Nanobody design against a Pseudoalteromonas DUF3135 domain-containing protein

A glutamate on a helix of the target, a DUF3135 domain-containing protein from Pseudoalteromonas, accepted hydrogen bonds from the backbone of the starting nanobody's CDR3 loop. All structures, gains and losses described here were computational estimates, not measurements.

Target sequence: MLVADYIETALNVAKKFELLRNPLLQELYLRRTHHEIMNKMCDPLIHNAIRKQCLEQLYKPLLALKRFYKVHNNTAQFLILEREARILSHEFNPF

Starting binder: DVQLVESGGGLVQPGGSLRLSCAASGFTLSSYNMGWFRQAPGKEREFIGAIIRRSGKTYYEVSEKGRFTISRDNSKNTLYLQMNSLRPEDTAVYYCAAGWGIYTPEFYEYWGQGTLVTVSS

Modelled complex:
């Protein structure tokens, strides 16, 4: 299964919680998606092709988190996640 | 089989210094990013600093720059936190952690049980 397909499925679940006005579950699924992609990118035991896909696709859960935290007036939380992702992407670059 | 054990906590006067140790077993210290966190009574766990496994770069979130320093000794498989100019507000349980994170506790898979630091005159 492609990383992009996983992300699309996970973000669709988060979108359903947005439509149901359940921000706690929306945040949970967005953060879980982001953390799973980052973990796979960073883990040297994961096949390098998968790690490259994770790096290429991680912007998708990050953009969804940016929108979420902007709407809920918590941009500081997004900036922490974005900074961490930028540093880890550089330090664990699979290319 | 992975274990992290913090030590070196205790009572110290304001302005004093303390060095915490985090002994790792079941893995080589440089296999993961390592972090220090603390939790004061009635407060959320907060990030202190981290060291990146690959580059050895350190990142700190403590508001007062220069007071805390993270280091590691690969020959002893031990992580350190040097704390200087201690204040009563530094009173907390201090934790070390290992994983892929920098700032975010959710990215740390392994945690020690903590060591108490009390800063009081």
């Amino acid at each position: 299964m492609l990383v992009a397909d996983y992300i699309e499925t996970a973000l669709n679940v988060a979108k359903k919680f947005e439509l149901l006005r359940n921000p706690l579950l929306q945040e949970l699924y967005l953060r879980r998606t982001h953390h799973e992609i980052m973990n796979k990118m960073c883990d040297p035991l994961i096949h390098n092709a998968i790690r490259k896909q994770c790096l290429e696709q991680l912007y998708k859960p990050l953009l969804a988190l940016k929108r979420f935290y902007k709407v809920h007036n918590n941009t500081a939380q997004f900036l922490i996640l974005e900074r961490e992702a930028r540093i880890l992407s550089h330090e664990f670059n699979p290319f | 089989d992975v274990q992290l054990v913090e030590s070196g906590g205790g009572l110290v006067q304001p302005g004093g210094s303390l060095r915490l140790s985090c002994a790792a077993s079941g893995f080589t210290l440089s296999s993961y990013n390592m972090g220090w966190f603390r939790q004061a009574p009635g407060k959320e766990r907060e990030f202190i600093g981290a060291i990146i496994r690959r580059s050895g770069k350190t990142y700190y979130e403590v508001s007062e720059k220069g007071r805390f320093t993270i280091s590691r000794d690969n020959s002893k498989n031990t992580l350190y936190l040097q704390m200087n100019s201690l204040r009563p507000e530094d009173t907390a349980v201090y934790y070390c952690a290992a994983g892929w994170g920098i700032y975010t506790p959710e990215f740390y898979e392994y945690w020690g049980q903590g060591t108490l630091v009390t800063v009081s005159s």

Numbering ran sequentially along each chain, without an antibody scheme. Besides that glutamate, Glu84, CDR3 covered the target's nearby hydrophobic residues, a helical stretch from Arg31 to Cys42 and the loop beyond it. CDR2 lay against target Glu91. All edits were made in the binder.

Step 1. For the variant with tyrosine 103 to leucine and phenylalanine 107 to tyrosine, both in CDR3, predicted binding strength shrank sharply. Leu103 no longer reached target Ile87, while Tyr107 left target Met38 and hydrogen-bonded to His34. Binder Trp100 also lost target Phe92. Thinner hydrophobic packing may have been the cause, and the starting design was retained.

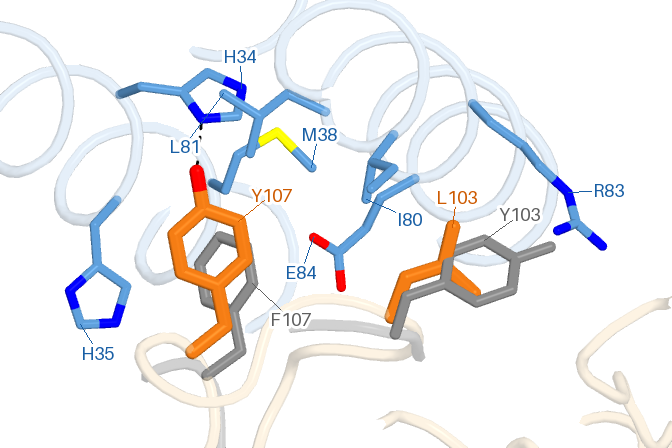
Tyrosine 103 to leucine and phenylalanine 107 to tyrosine, with old side chains gray, new ones orange, and target residues, including His34, Met38 and Glu84, blue. Here and below, any dashes link polar atoms that lie close in one sampled model; the description keeps to bonds found in a majority of the models.

Step 2. With phenylalanine 107 to arginine, the variant was predicted to bind tighter than the starting design. Arginine kept the packing against target His35 and Met38 and added hydrogen bonds to His35 and Asn39. Its long stem and polar tip appeared to suit this partly polar surface, and the edit was carried forward.

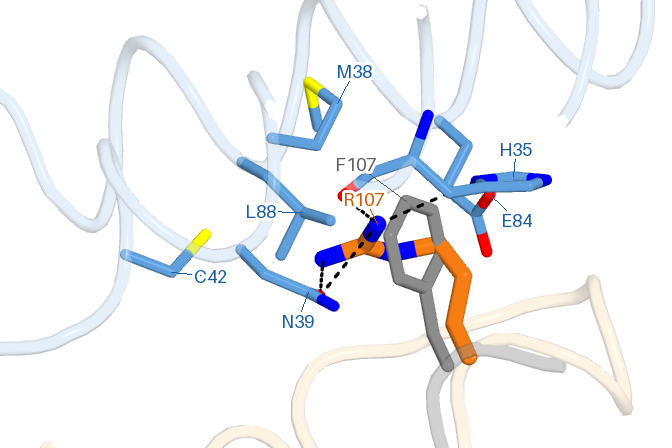
Phenylalanine 107 to arginine, beside target His35, Met38 and Asn39.

Step 3. Changing lysine 57 to phenylalanine in CDR2 gave much poorer predicted binding than the best design so far. A salt bridge to target Glu91 gave way to packing against Ile87, and binder Arg107 lost its hydrogen bond to the target His35 backbone. The added nonpolar contact apparently did not repay these losses.

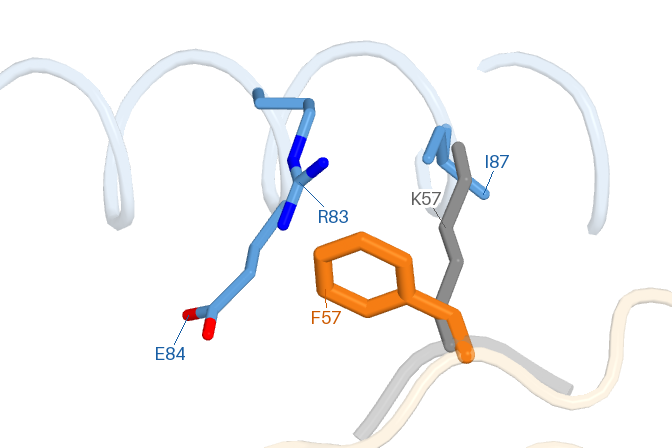
Lysine 57 to phenylalanine near target Arg83 and Ile87, with the old binder overlaid on the new pose.

Step 4. Following tyrosine 103 to phenylalanine and glutamate 109 to glutamine in CDR3, computed affinity increased. Phe103 stayed against target Arg83, Glu84 and Ile87 but gave up Ile80 and a hydrogen bond to Arg83. Gln109 grazed target Asn39, whereas the glutamate had no lasting partner. These contacts did not explain the gain. Both edits were kept.

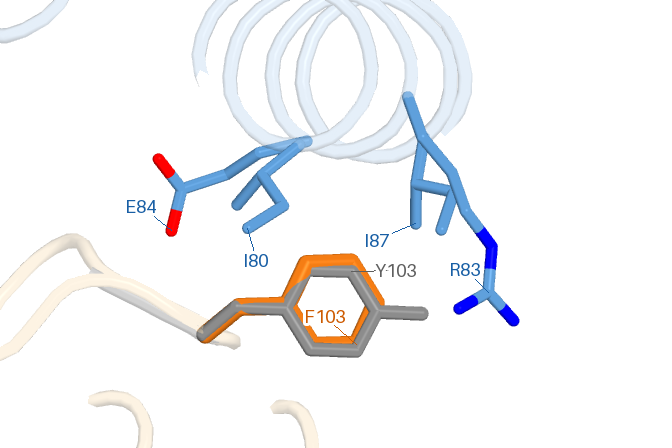
Tyrosine 103 to phenylalanine, among target Ile80, Arg83, Glu84 and Ile87.

Step 5. For tryptophan 100 to threonine, isoleucine 102 to arginine and arginine 107 to glutamine, modelled binding strength fell steeply. The binder could not be placed reliably. The original residues had covered the target's Cys42 to Pro44 segment, Leu88 and His35, respectively, so several CDR3 supports were changed at once.

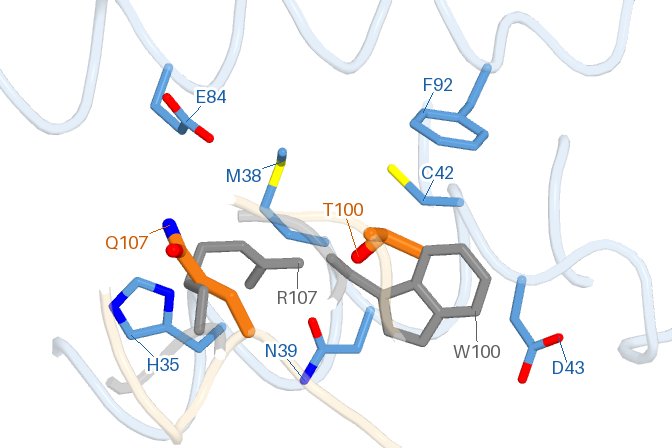
Tryptophan 100 to threonine and arginine 107 to glutamine, near target His35, Cys42 and Phe92.

Step 6. With isoleucine 102 to proline and threonine 104 to serine, the variant was predicted to bind far more weakly than the best design so far. Proline, which has no amide hydrogen, lost the backbone bond to target Glu84, along with contact with Ile87. Ser104 kept its hydrogen bonds to that glutamate but no longer packed against it. Either edit could have contributed.

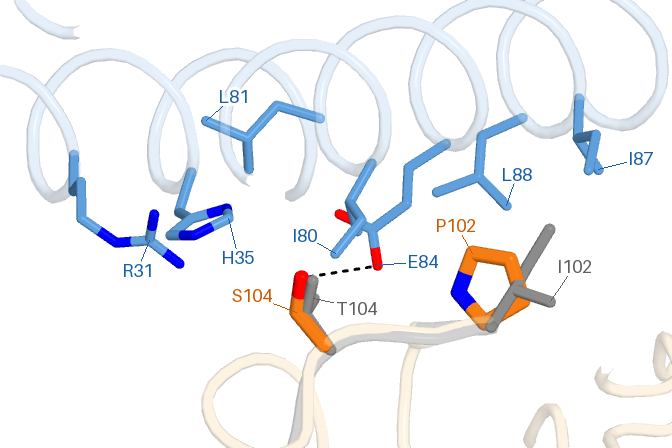
Isoleucine 102 to proline and threonine 104 to serine, around target Glu84, Ile87 and Leu88.

Step 7. The result of isoleucine 52 to glutamate, tryptophan 100 to valine and glutamate 106 to tyrosine was much poorer predicted binding. In CDR2, Glu52 put a like charge beside target Glu91, although binder Asn33 and Arg53 gained bonds to that residue. The small Val100 lost target Asn39, Asp43 and Pro44, and Tyr106 lost the salt bridge to target Arg31. The effects could not be separated.

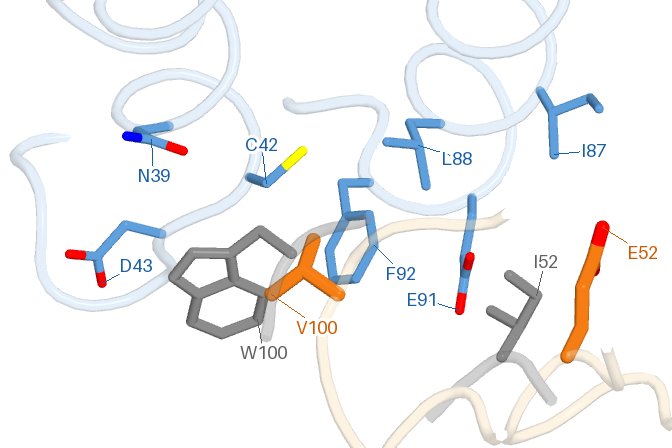
Isoleucine 52 to glutamate and tryptophan 100 to valine, near target Cys42, Glu91 and Phe92.

Step 8. After isoleucine 102 to asparagine alone, computed affinity decreased greatly, and no dependable binding arrangement emerged. Isoleucine had rested against target Glu84, Ile87 and Leu88. A polar amide of similar size was probably a poor partner for the two hydrophobic residues.

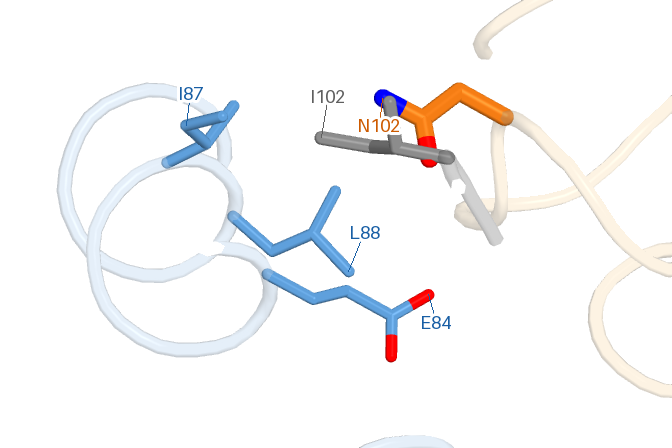
Isoleucine 102 to asparagine, beside target Glu84, Ile87 and Leu88.

Step 9. For the CDR2 variant with isoleucine 52 to aspartate, arginine 54 to glycine and glycine 56 to serine, predicted binding strength grew. Asp52 stayed against target Glu91 despite their like charges. That glutamate lost its hydrogen bond from binder Ser55 but gained one from binder Asn33, plus a salt bridge with binder Arg53. Positions 54 and 56 had no lasting target contact before or after, so the benefit may have come from a reshaped loop. All three edits were carried forward.

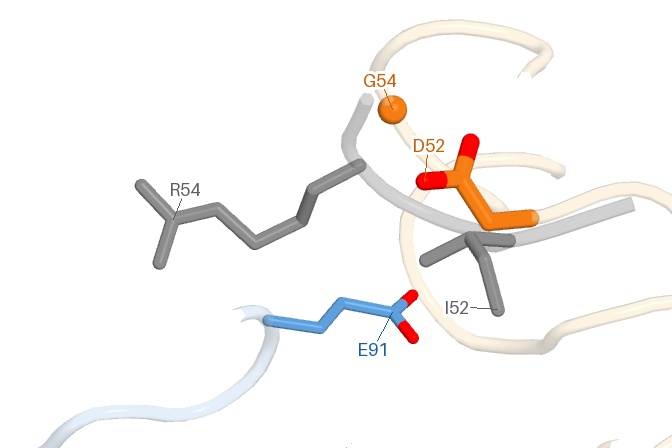
Isoleucine 52 to aspartate and arginine 54 to glycine, with target Glu91.

Step 10. With aspartate 52 to leucine and phenylalanine 103 to methionine, the variant was expected to bind much more weakly than the best design so far. Leucine removed the like-charge pairing, yet binder Asn33 lost its hydrogen bond and Arg53 its salt bridge to target Glu91. Met103 also lacked the ring's packing against target Ile80, Arg83 and Ile87.

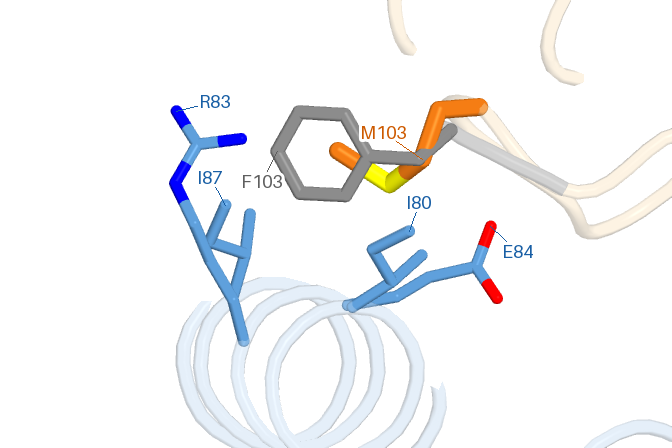
Phenylalanine 103 to methionine, among target Ile80, Arg83, Glu84 and Ile87.

Step 11. Changing glutamate 106 to arginine gave far poorer predicted binding, with no trustworthy placement of the binder. The glutamate had formed a salt bridge with target Arg31 and a hydrogen bond with His35. Reversing its charge probably turned attraction into repulsion.

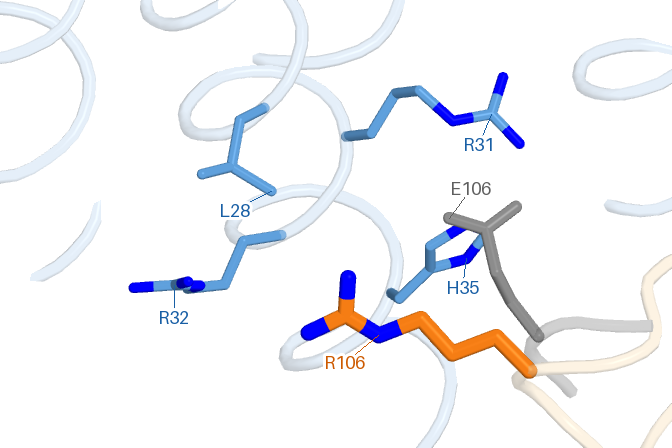
Glutamate 106 to arginine, near target Arg31, Arg32 and His35.

Step 12. Following glycine 101 to alanine in CDR3, computed affinity dropped sharply, and the complex became uncertain. Glycine had only brushed target Glu84 and Leu88. There may have been no room for a methyl group, or the loop may have needed backbone angles that favor glycine.

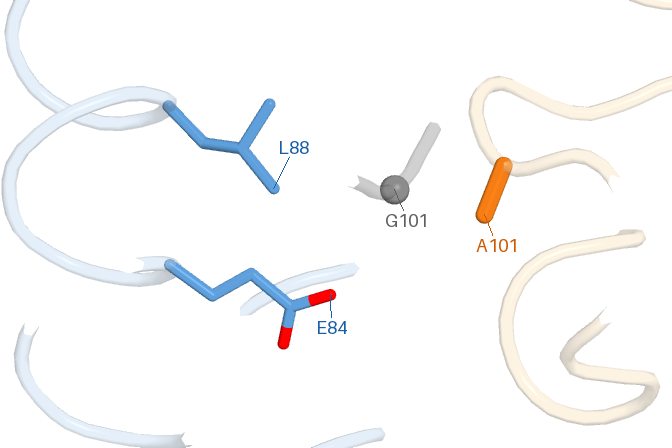
Glycine 101 to alanine, beside target Glu84 and Leu88.

Step 13. For arginine 53 to lysine with arginine 107 to tyrosine, modelled binding strength shrank greatly. Lys53 kept the salt bridge to target Glu91 but not the hydrogen bond to its backbone. Tyr107 reached target Leu88 while losing the bonds to Asn39 and the His35 backbone. Binder Ile102 also came away from target Ile87 and Leu88.

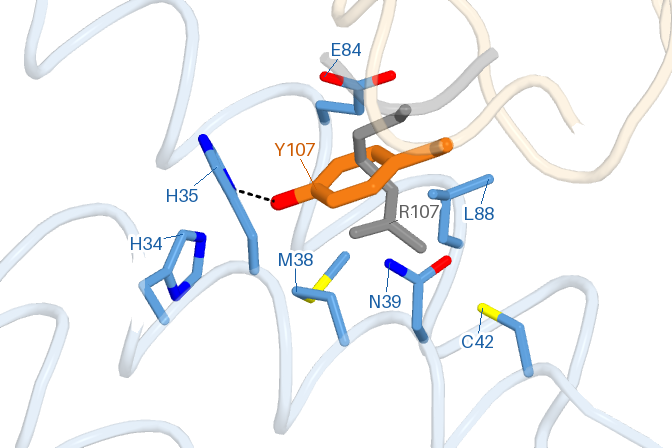
Arginine 107 to tyrosine, among target His35, Met38, Asn39 and Leu88.

Step 14. With isoleucine 102 to lysine, glutamate 106 to tyrosine and arginine 107 to methionine, the variant was predicted to bind far more weakly. Lys102 kept the isoleucine's contacts and added a salt bridge to target Glu91. That apparently did not offset losing the bridge from position 106 to target Arg31 and the hydrogen bonds made by binder Arg107.

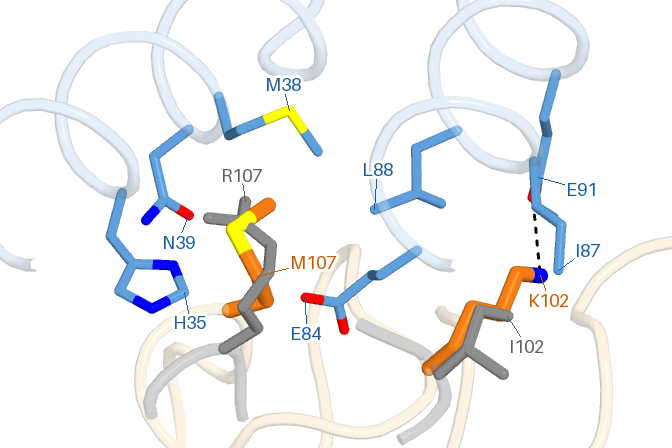
Isoleucine 102 to lysine and arginine 107 to methionine, near target Met38, Leu88 and Glu91.

Step 15. The result of aspartate 52 to valine, threonine 104 to serine and arginine 107 to phenylalanine was much poorer computed binding. Target Glu91 gained a salt bridge with binder Lys57 but lost the one with Arg53 and the bond from Asn33. Ser104 lacked threonine's packing against target Glu84, and Phe107 could not supply hydrogen bonds to target His35 and Asn39.

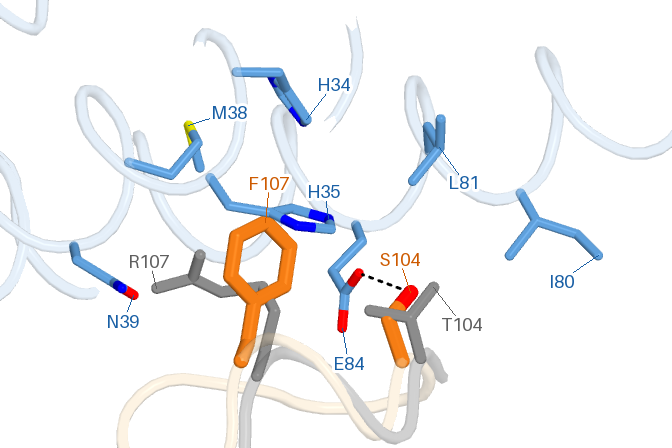
Threonine 104 to serine and arginine 107 to phenylalanine, near target His35, Asn39 and Glu84.

Step 16. After tyrosine 59 to lysine in CDR2, threonine 104 to serine and glutamate 106 to arginine, predicted affinity decreased steeply. Tyr59 had touched target Ile87, but the new complex was too uncertain for its contacts to be read. The charge reversal at 106, damaging by itself in step 11, may have been enough.

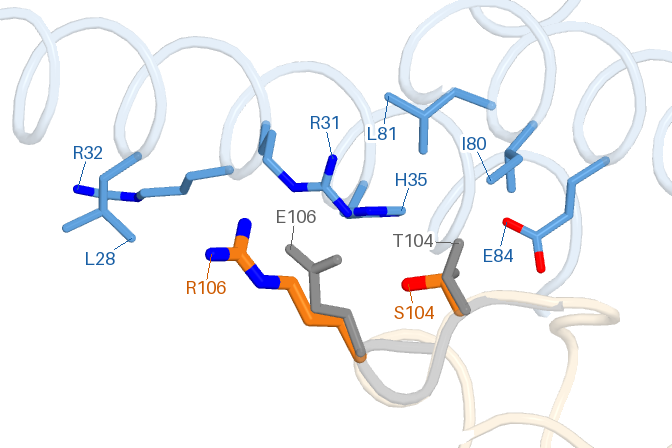
Threonine 104 to serine and glutamate 106 to arginine near target Arg31 and Glu84, with the variant overlaid on the earlier design's pose.

Step 17. For tryptophan 100 to phenylalanine, phenylalanine 103 to tyrosine and arginine 107 to tyrosine, modelled binding strength shrank. Phe100 touched the same target residues as tryptophan had. However, binder Tyr103 and Ile102 both lost target Ile87, and Tyr107 lacked the bonds to target Asn39 and the His35 backbone, which together may explain the decline.

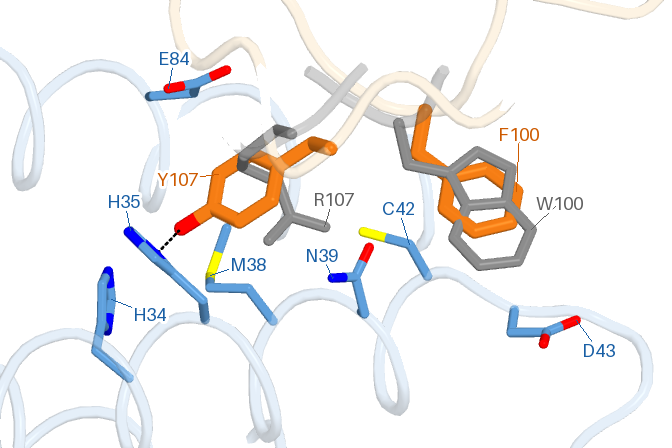
Tryptophan 100 to phenylalanine and arginine 107 to tyrosine, near target His35, Cys42 and Asp43.

Step 18. With aspartate 52 to leucine, arginine 53 to lysine and arginine 107 to tyrosine, the variant was expected to bind much more weakly than the best design so far. Leu52 still touched target Glu91, but binder Lys53 and Asn33 made no bonds to it. Tyr107 shifted toward target His34 and Leu81 and formed no hydrogen bonds, so both ends of the interface lost polar contacts.

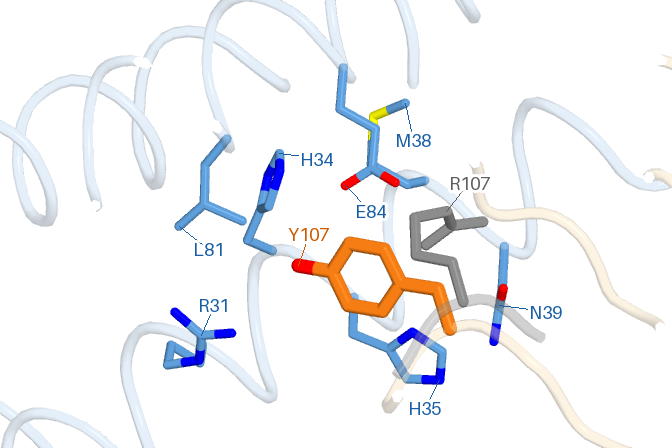
Arginine 107 to tyrosine, among target His34, His35, Leu81 and Glu84.

Step 19. Changing glycine 101 to isoleucine, glutamate 106 to leucine and arginine 107 to alanine gave far poorer predicted binding and no reliable complex. The edits removed the side chains that had bonded to target Arg31, His35 and Asn39, and added bulk where even alanine had been disfavored.

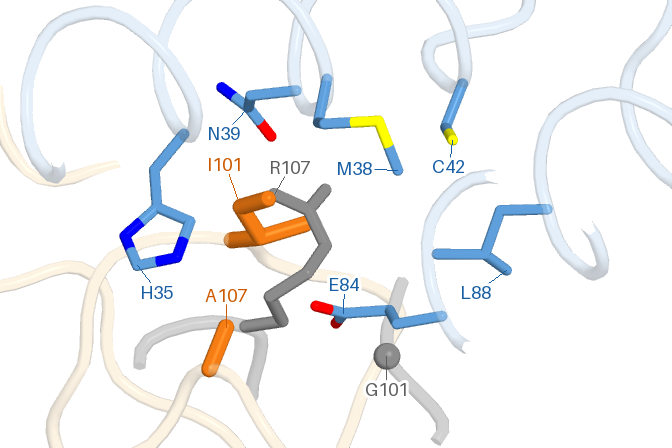
Glycine 101 to isoleucine and arginine 107 to alanine, near target His35, Glu84 and Leu88.

The best design overall came from step 9. It combined isoleucine 52 to aspartate, arginine 54 to glycine, glycine 56 to serine, tyrosine 103 to phenylalanine, phenylalanine 107 to arginine and glutamate 109 to glutamine. Its interface was modelled with confidence, and its predicted binding was far better than at the start.

Final binder: DVQLVESGGGLVQPGGSLRLSCAASGFTLSSYNMGWFRQAPGKEREFIGAIDRGSSKTYYEVSEKGRFTISRDNSKNTLYLQMNSLRPEDTAVYYCAAGWGIFTPERYQYWGQGTLVTVSS

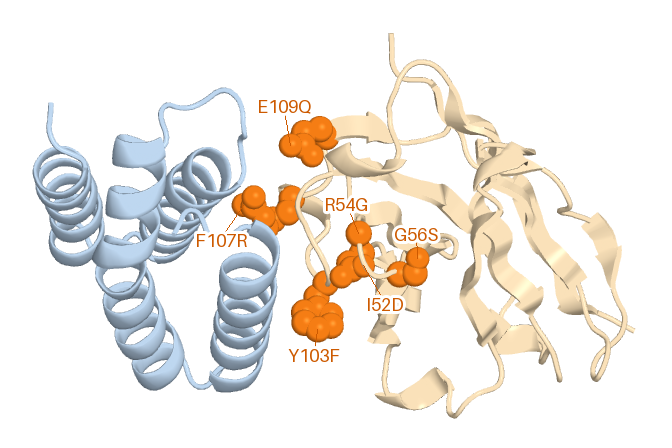
The final complex, with the target pale blue, the binder pale orange and side chains that differ from the start as orange spheres.

Against this target, the predictions favored a CDR3 whose backbone at positions 102 to 104 hydrogen-bonded to target Glu84. Single edits supported glycine at 101, hydrophobic isoleucine at 102 against target Ile87 and Leu88, an acid at 106 facing target Arg31, and arginine at 107 bonding to target His35 and Asn39. Combined edits suggested, less firmly, a large aromatic at 100 over target Cys42 to Pro44 and Phe92, phenylalanine at 103 and threonine at 104.

The predictions also favored a positive CDR2 partner for target Glu91, first Lys57 and later Arg53, the latter accompanied by binder Asn33 and Asp52. They disfavored added bulk at 101, a polar residue at 102 and a positive charge at 106. Variants that replaced binder Arg107 or made Asp52 hydrophobic also fared worse, though always alongside other edits.